Researcher: Which surface does the binder cover on our target, a MarR family transcriptional regulator from Micrococcaceae? Here are the sequences.

Target: MGKIRMQRAYSAPDGGYRILVDRLWPRGIAKEDAELDEWAKDVAPSPELRTWFNHREHRFDEFREQYIAELEDGPATEEAERLLELIKDQDDVVLVYATKDEEHNNAVVLLEFLDENL

Starting minibinder: SELERRRRERMARYRGMSRRELERELKRLKAQQKYLRKQFRAVRRRLKEARARSGGKSTPEIERLKAERQALIQQWADVLFKIMDLKEVLYEQ

The predicted pose of the binder on its target:
Amino acid sequence: MGKIRMQRAYSAPDGGYRILVDRLWPRGIAKEDAELDEWAKDVAPSPELRTWFNHREHRFDEFREQYIAELEDGPATEEAERLLELIKDQDDVVLVYATKDEEHNNAVVLLEFLDENL
Amino acid sequence: SELERRRRERMARYRGMSRRELERELKRLKAQQKYLRKQFRAVRRRLKEARARSGGKSTPEIERLKAERQALIQQWADVLFKIMDLKEVLYEQ
């Protein structure tokens, strides 16, 4: 609810428990500068789904449907369950992502999923 | 690459199909995906039970279940590519 928020990896870190939720490391960011507490790469969309979506916003509705299936009963389920338990112990969780499209990305879908399942 | 060649062949096949044929094929693929979701749930349940029995230590049973999950991930990828490509062709129409 007020527990989970999103931030682009390229924005200045502003606290919280910071979790990178992309499968690939953000280009041009040194690890010591990212201030990440975790890199949950196995919660990210499958490489196949990411490649098919490839930032194409007209595909977002289908991307969302398929990524939710991966989180519920697919390749990402175990890591999603781990994150749900971890978040219970945190006051301020920040899902960190790289894409410049702040509305049509994997972090938006993951945030929705986590909020609905806490 | 082999993946690119297989995708090109699949796209050509889908583009040669009528909308009704594409919708029927999509229904079949979604049913296949639903079956895979059931198998993921079953393997997850068995892994939980096996880990509880072992106190979290890896065992031959746990390793076999992990291999089964990996095979399911590959099957998921195959079905997902087909669904995505088919929907792309449907959007073109």
């Amino acid at each position: 609810m007020g527990k989970i928020r999103m931030q682009r990896a390229y924005s200045a870190p502003d606290g919280g428990y910071r979790i990178l939720v992309d499968r690939l490391w953000p280009r041009g960011i040194a690890k010591e500068d990212a201030e990440l507490d975790e890199w949950a790469k196995d919660v990210a969309p499958s490489p196949e789904l990411r490649t098919w979506f490839n930032h194409r916003e007209h595909r977002f509705d289908e991307f969302r449907e398929q990524y939710i299936a991966e989180l519920e009963d697919g390749p990402a389920t175990e890591e999603a369950e781990r994150l749900l338990e971890l978040i219970k112990d945190q006051d301020d969780v920040v899902l960190v992502y790289a894409t410049k499209d702040e509305e049509h990305n994997n972090a938006v879908v993951l945030l929705e999923f986590l909020d609905e399942n806490l | 690459s082999e993946l690119e060649r297989r995708r090109r062949e699949r796209m050509a096949r889908y583009r040669g199909m009528s909308r009704r044929e594409l919708e029927r094929e999509l229904k079949r693929l979604k049913a296949q995906q639903k079956y895979l979701r059931k198998q993921f749930r079953a393997v997850r349940r068995r892994l939980k039970e096996a880990r509880a029995r072992s106190g979290g230590k890896s065992t031959p049973e746990i390793e076999r279940l992990k291999a089964e999950r990996q095979a399911l991930i590959q099957q998921w990828a195959d079905v997902l590519f087909k669904i995505m490509d088919l929907k792309e062709v449907l959007y073109e129409q």

Modeller: It covers a largely acidic stretch of helices and loops. The binder's second helix faces the target's D73, G74 and P75 loop and nearby glutamates, while its third runs from P75 across L49 and Q66 to W52 and E62. All the structures and outcomes here come from computation, and none has been checked by experiment. Each candidate is compared with the baseline, the best design up to that point.

Researcher: What does the first swap, F to N at position 40 of the binder, do?

Modeller: Predicted affinity decreases sharply. F40, on the second helix, lies against the target's D73, G74 and P75, and with asparagine the binder cannot be placed reliably. Glycine and proline offer a surface suited to a flat ring, which a small polar amide probably cannot cover.

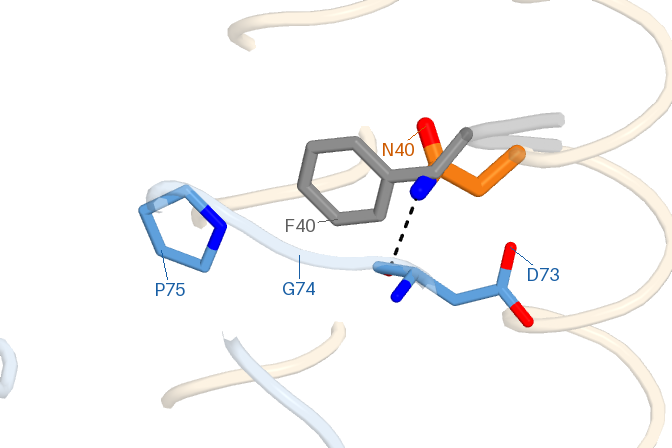
F to N at position 40 beside the target's D73, G74 and P75, with the old side chain gray, the new one orange and target residues blue. Only one of the repeated predictions is pictured each time, with dashes for its possible hydrogen bonds; a bond that most other predictions lack is treated as absent in the text.

Researcher: And W to I at position 76, with M to Y at position 84?

Modeller: There is a large decrease in predicted affinity, and the binding arrangement becomes uncertain. On the third helix, W76 covers the target's A69, E70 and P75 and hydrogen-bonds to E70, while M84 touches W52 and Q66. Isoleucine lacks the ring and its hydrogen-bond donor, and tyrosine may be too bulky, but their effects cannot be separated.

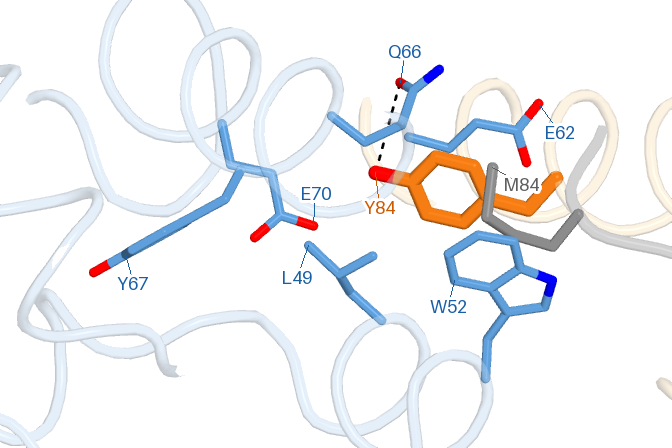
M to Y at position 84, with the target's L49, W52, E62, Q66, Y67 and E70.

Researcher: How about F to I at position 40?

Modeller: Again predicted affinity decreases steeply, with no dependable placement. Isoleucine is hydrophobic, so that property alone seems insufficient at the target's D73 to P75 loop. The ring's reach and flatness probably matter.

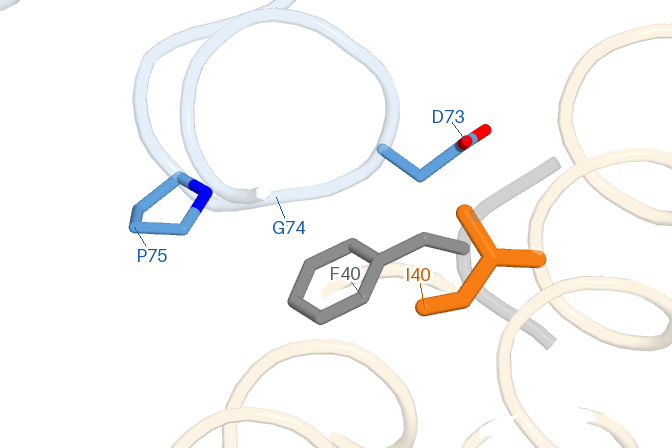
F to I at position 40, next to the target's D73, G74 and P75.

Researcher: What about R to Y at position 37, together with R to H at position 51?

Modeller: Predicted affinity decreases greatly. Both sit on the second helix, where R37 touches the target's A69 and forms salt bridges with E72 and D73, and R51 pairs with E78. The candidate has no trustworthy bound structure. Lost charge or awkward ring shapes could be responsible, at either position.

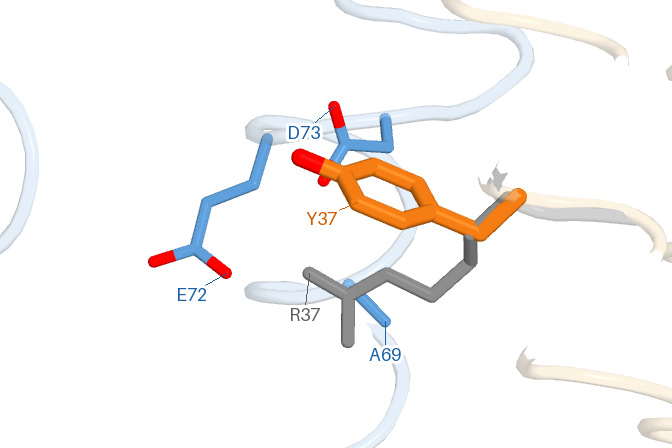
R to Y at position 37, laid onto the earlier design's pose near the target's A69, E72 and D73.

Researcher: What comes of L to N at position 80?

Modeller: A clear decrease in predicted affinity. L80, on the third helix, nestles against the target's L49 and Q66. Asparagine only grazes these and their neighbours, and the binder's W76 loses its hydrogen bond to the target's E70. This spot appears to need nonpolar packing that an amide cannot supply.

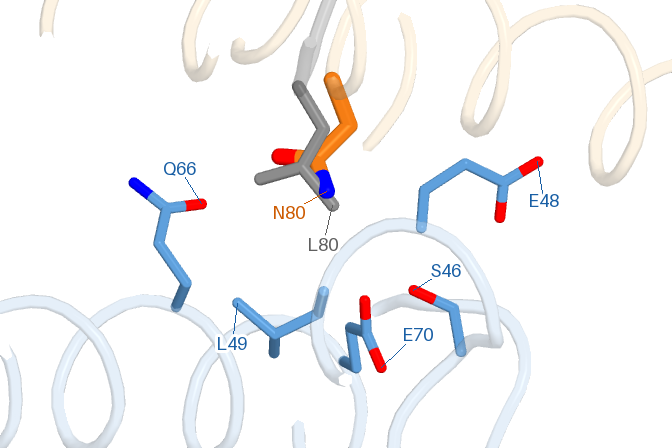
L to N at position 80, among the target's S46, E48, L49, Q66 and E70.

Researcher: And R to Y at position 37 by itself?

Modeller: Predicted affinity decreases heavily, and the binder's placement is again unreliable. Replacing the arginine that meets the target's A69, E72 and D73 with tyrosine is therefore damaging without any help from position 51. That leaves the histidine's own effect unknown.

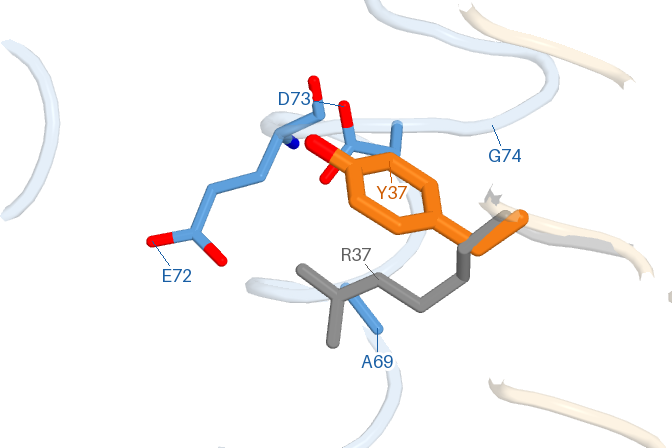
R to Y at position 37, overlaid on the earlier design's pose with the target's A69, E72, D73 and G74.

Researcher: Next is R to Q at position 37, with W to F at position 76.

Modeller: Predicted affinity is about unchanged. Q37 gives up the salt bridges, but hydrogen-bonds to the backbone of the target's A69 and still touches D73. F76 covers the target's A69, E70 and P75 as tryptophan does, without the hydrogen bond to E70. The swaps could each be neutral or could cancel out. The starting design remains the baseline.

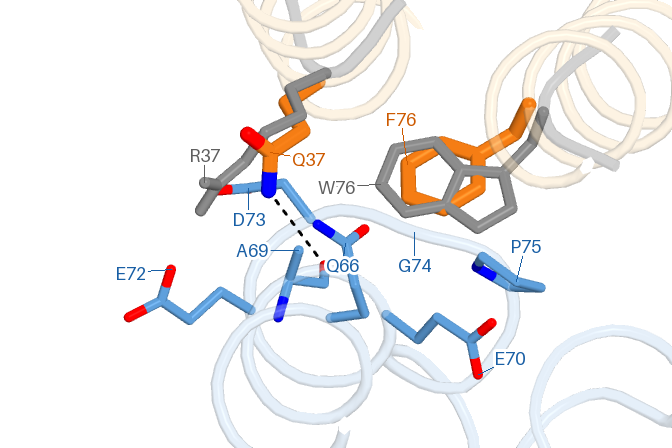
R to Q at position 37 and W to F at position 76, with target residues including A69, E70, D73 and P75.

Researcher: What does R to Q at position 37 do alone?

Modeller: Predicted affinity increases greatly, and this becomes the baseline. Glutamine again trades the salt bridges with the target's E72 and D73 for a hydrogen bond to the A69 backbone. Exposed salt bridges often contribute little, so a shorter side chain with a well-placed amide may fit better. The comparison also implies that phenylalanine at position 76 cancels this gain, perhaps through the missing bond to the target's E70.

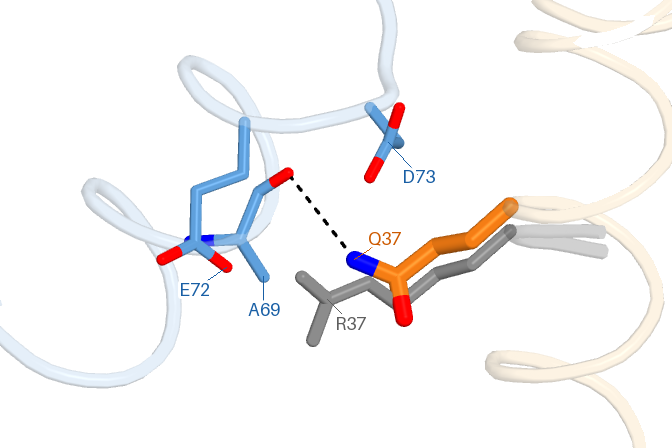
R to Q at position 37, beside the target's A69, E72 and D73.

Researcher: With Q37 carried forward, how does R to K at position 69 fare alongside I to W at position 73?

Modeller: The pair brings a steep decrease in predicted affinity. On the third helix, R69 forms a salt bridge with the target's E78 and I73 rests on P75. No reliable complex emerges after the swaps. Tryptophan may crowd the proline, or lysine may reach the glutamate less well, but neither is isolated.

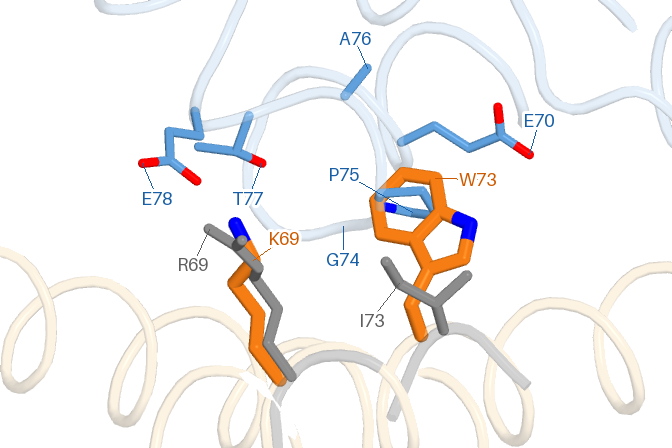
R to K at position 69 and I to W at position 73, laid onto the earlier design's pose near target residues including P75 and E78.

Researcher: And F to V at position 40?

Modeller: Predicted affinity decreases by a wide margin, leaving the binder's position uncertain. Like asparagine and isoleucine, valine is smaller than phenylalanine and has no ring, which supports the idea that the target's D73 to P75 loop needs broad, flat cover.

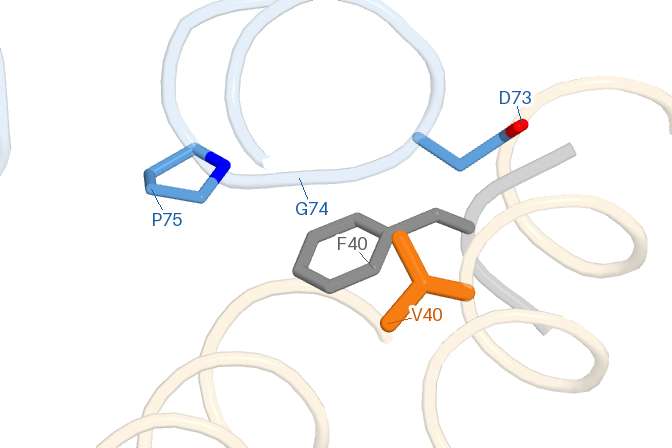
F to V at position 40, facing the target's D73, G74 and P75.

Researcher: What happens with K to R at position 87?

Modeller: Predicted affinity holds roughly steady, so the baseline stays. In that baseline K87, late in the third helix, touches the target's E62 and pairs with E65. Arginine moves the salt bridge to E62, while the binder's Y91 loses its packing against that glutamate. This looks like an even exchange.

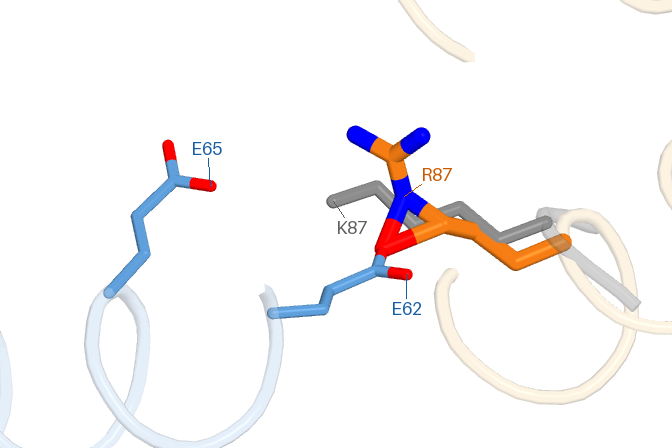
K to R at position 87, with the target's E62 and E65.

Researcher: How about M to L at position 84, plus Y to H at position 91?

Modeller: Predicted affinity increases, and both swaps enter the baseline. L84 keeps the contact with the target's W52 but not Q66. Near the third helix's end, H91 has no lasting target contact, whereas tyrosine touches and hydrogen-bonds to E62. The binder's K87 gains a salt bridge with that glutamate. Leucine is less flexible than methionine, which might help, but the contacts do not clearly explain the gain, and neither swap can take sole credit.

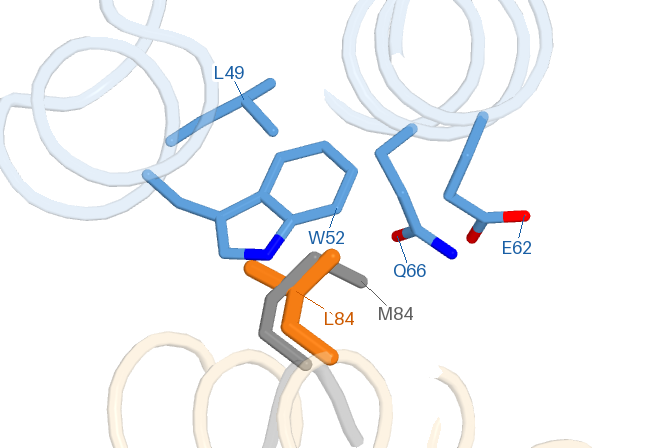
M to L at position 84, near the target's L49, W52, E62 and Q66.

Researcher: Then L to R at position 80, with L to I at position 84?

Modeller: This time predicted affinity decreases drastically, with no credible docking. The binder's L80 meets the target's L49 and Q66, and L84 meets W52. Arginine brings charge to a nonpolar contact, a plausible cause given the asparagine result, although isoleucine's different branching could also contribute.

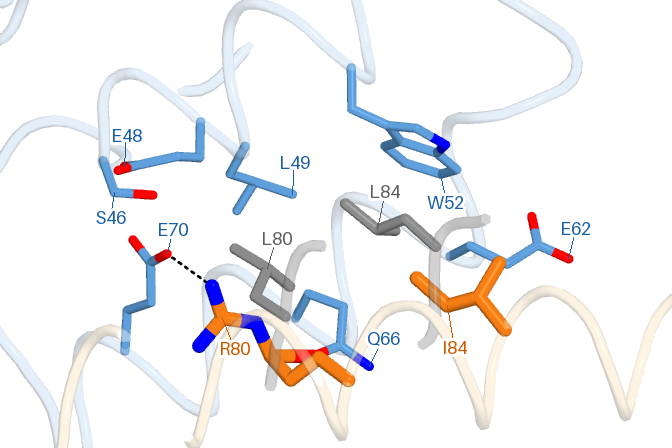
L to R at position 80 and L to I at position 84, with target residues including L49, W52 and Q66.

Researcher: What about I to H at position 73?

Modeller: Predicted affinity plainly decreases. Histidine still touches the target's P75, and the binder's R44 gains contact with E78, but the salt bridges from the binder's K48 to E81 and R51 to E78 disappear. The more polar ring may sit differently on the proline and shift the neighbouring helix.

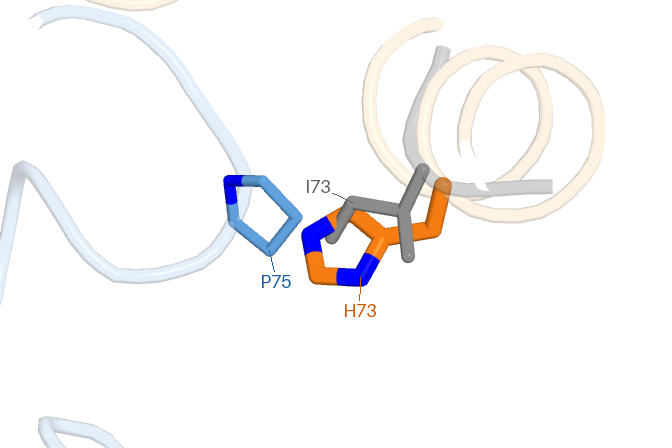
I to H at position 73, against the target's P75.

Researcher: And K to R at position 57?

Modeller: Predicted affinity hardly moves, and the swap is not kept. This position lies in a binder loop, where neither side chain holds a target contact. The distant salt bridge from the binder's K30 to the target's E65 drops out, for no evident reason.

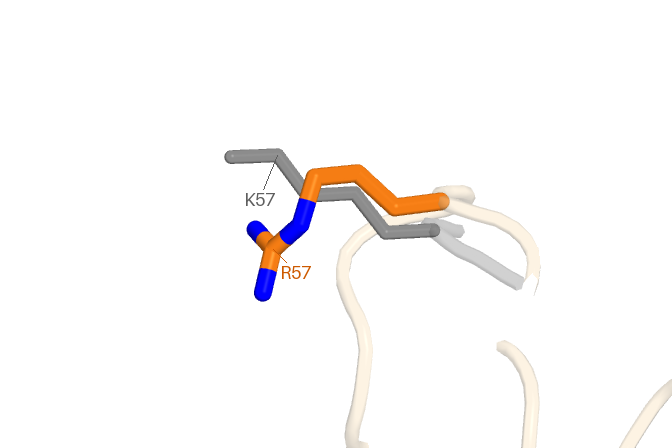
K to R at position 57, with no target residue close enough to draw.

Researcher: What does Q to Y at position 37 give?

Modeller: A large decrease in predicted affinity, and no dependable bound structure. The swap removes the amide that bonds to the target's A69 backbone and touches D73. Since glutamine works without a charge, tyrosine's trouble here is more likely its rigid bulk.

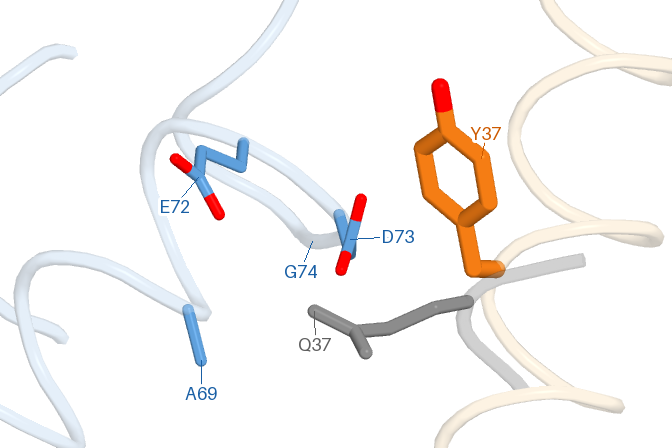
Q to Y at position 37, beside the target's A69, E72, D73 and G74.

Researcher: How does K to F at position 87 fare?

Modeller: Predicted affinity increases, making this the new baseline. Lysine's salt bridges with the target's E62 and E65 go, but phenylalanine keeps touching E62 and reaches W52. The binder's L84 also gains contact with the target's L49, and H91 hydrogen-bonds to E62. Covering the tryptophan seems worth more than the charge pairs that lysine or arginine offers.

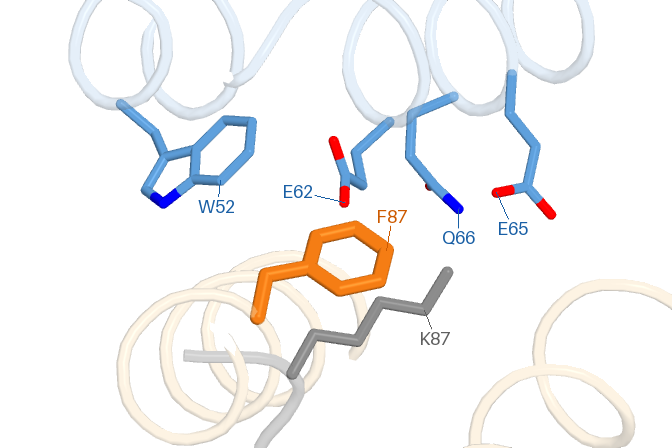
K to F at position 87, among the target's W52, E62, E65 and Q66.

Researcher: And E to N at position 88?

Modeller: Predicted affinity stays much the same, so E88 remains. This third-helix glutamate forms a salt bridge with the target's R59, while asparagine hydrogen-bonds to R59 and W52. Either kind of polar contact appears to serve.

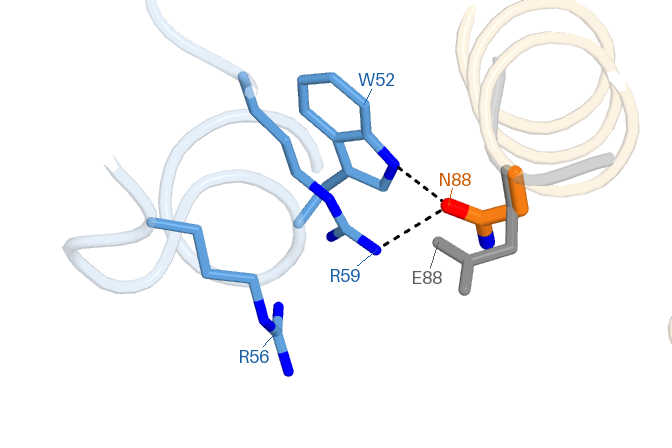
E to N at position 88, with the target's W52, R56 and R59.

Researcher: Which design comes out best overall?

Modeller: The one carrying Q37, L84, F87 and H91. Its predicted affinity is far above the starting design's, and its interface is modelled with confidence.

Final minibinder: SELERRRRERMARYRGMSRRELERELKRLKAQQKYLQKQFRAVRRRLKEARARSGGKSTPEIERLKAERQALIQQWADVLFKILDLFEVLHEQ

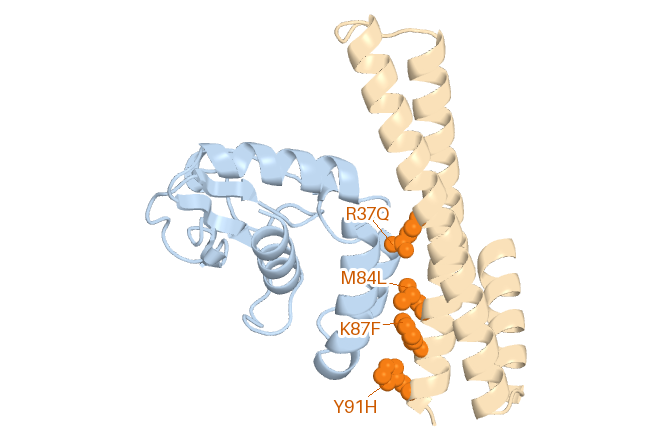
The whole final complex, with the target pale blue, the binder pale orange and side chains that differ from the start as orange spheres.

Researcher: So what does this target want from a binder?

Modeller: The predictions favor close, nonpolar cover around the target's P75: phenylalanine at binder position 40, isoleucine at 73, and tryptophan at 76, which also bonds to the target's E70. At binder position 37, they favor glutamine reaching the target's A69 backbone. Over the target's L49 and W52, they favor leucine at binder position 80 and phenylalanine at 87, with leucine at 84 supported only in combination with histidine at 91.

The binder's K30, R41, R44, K48 and R69 complement the acidic surroundings, though their individual worth is unknown, and positions 57 and 88 tolerate the swaps tried. The predictions argue against smaller, nonaromatic side chains at binder position 40, tyrosine at 37, histidine at 73 and polar residues at 80. Acidic as this surface is, a well-fitting neutral side chain is favored over a positive charge at both 37 and 87.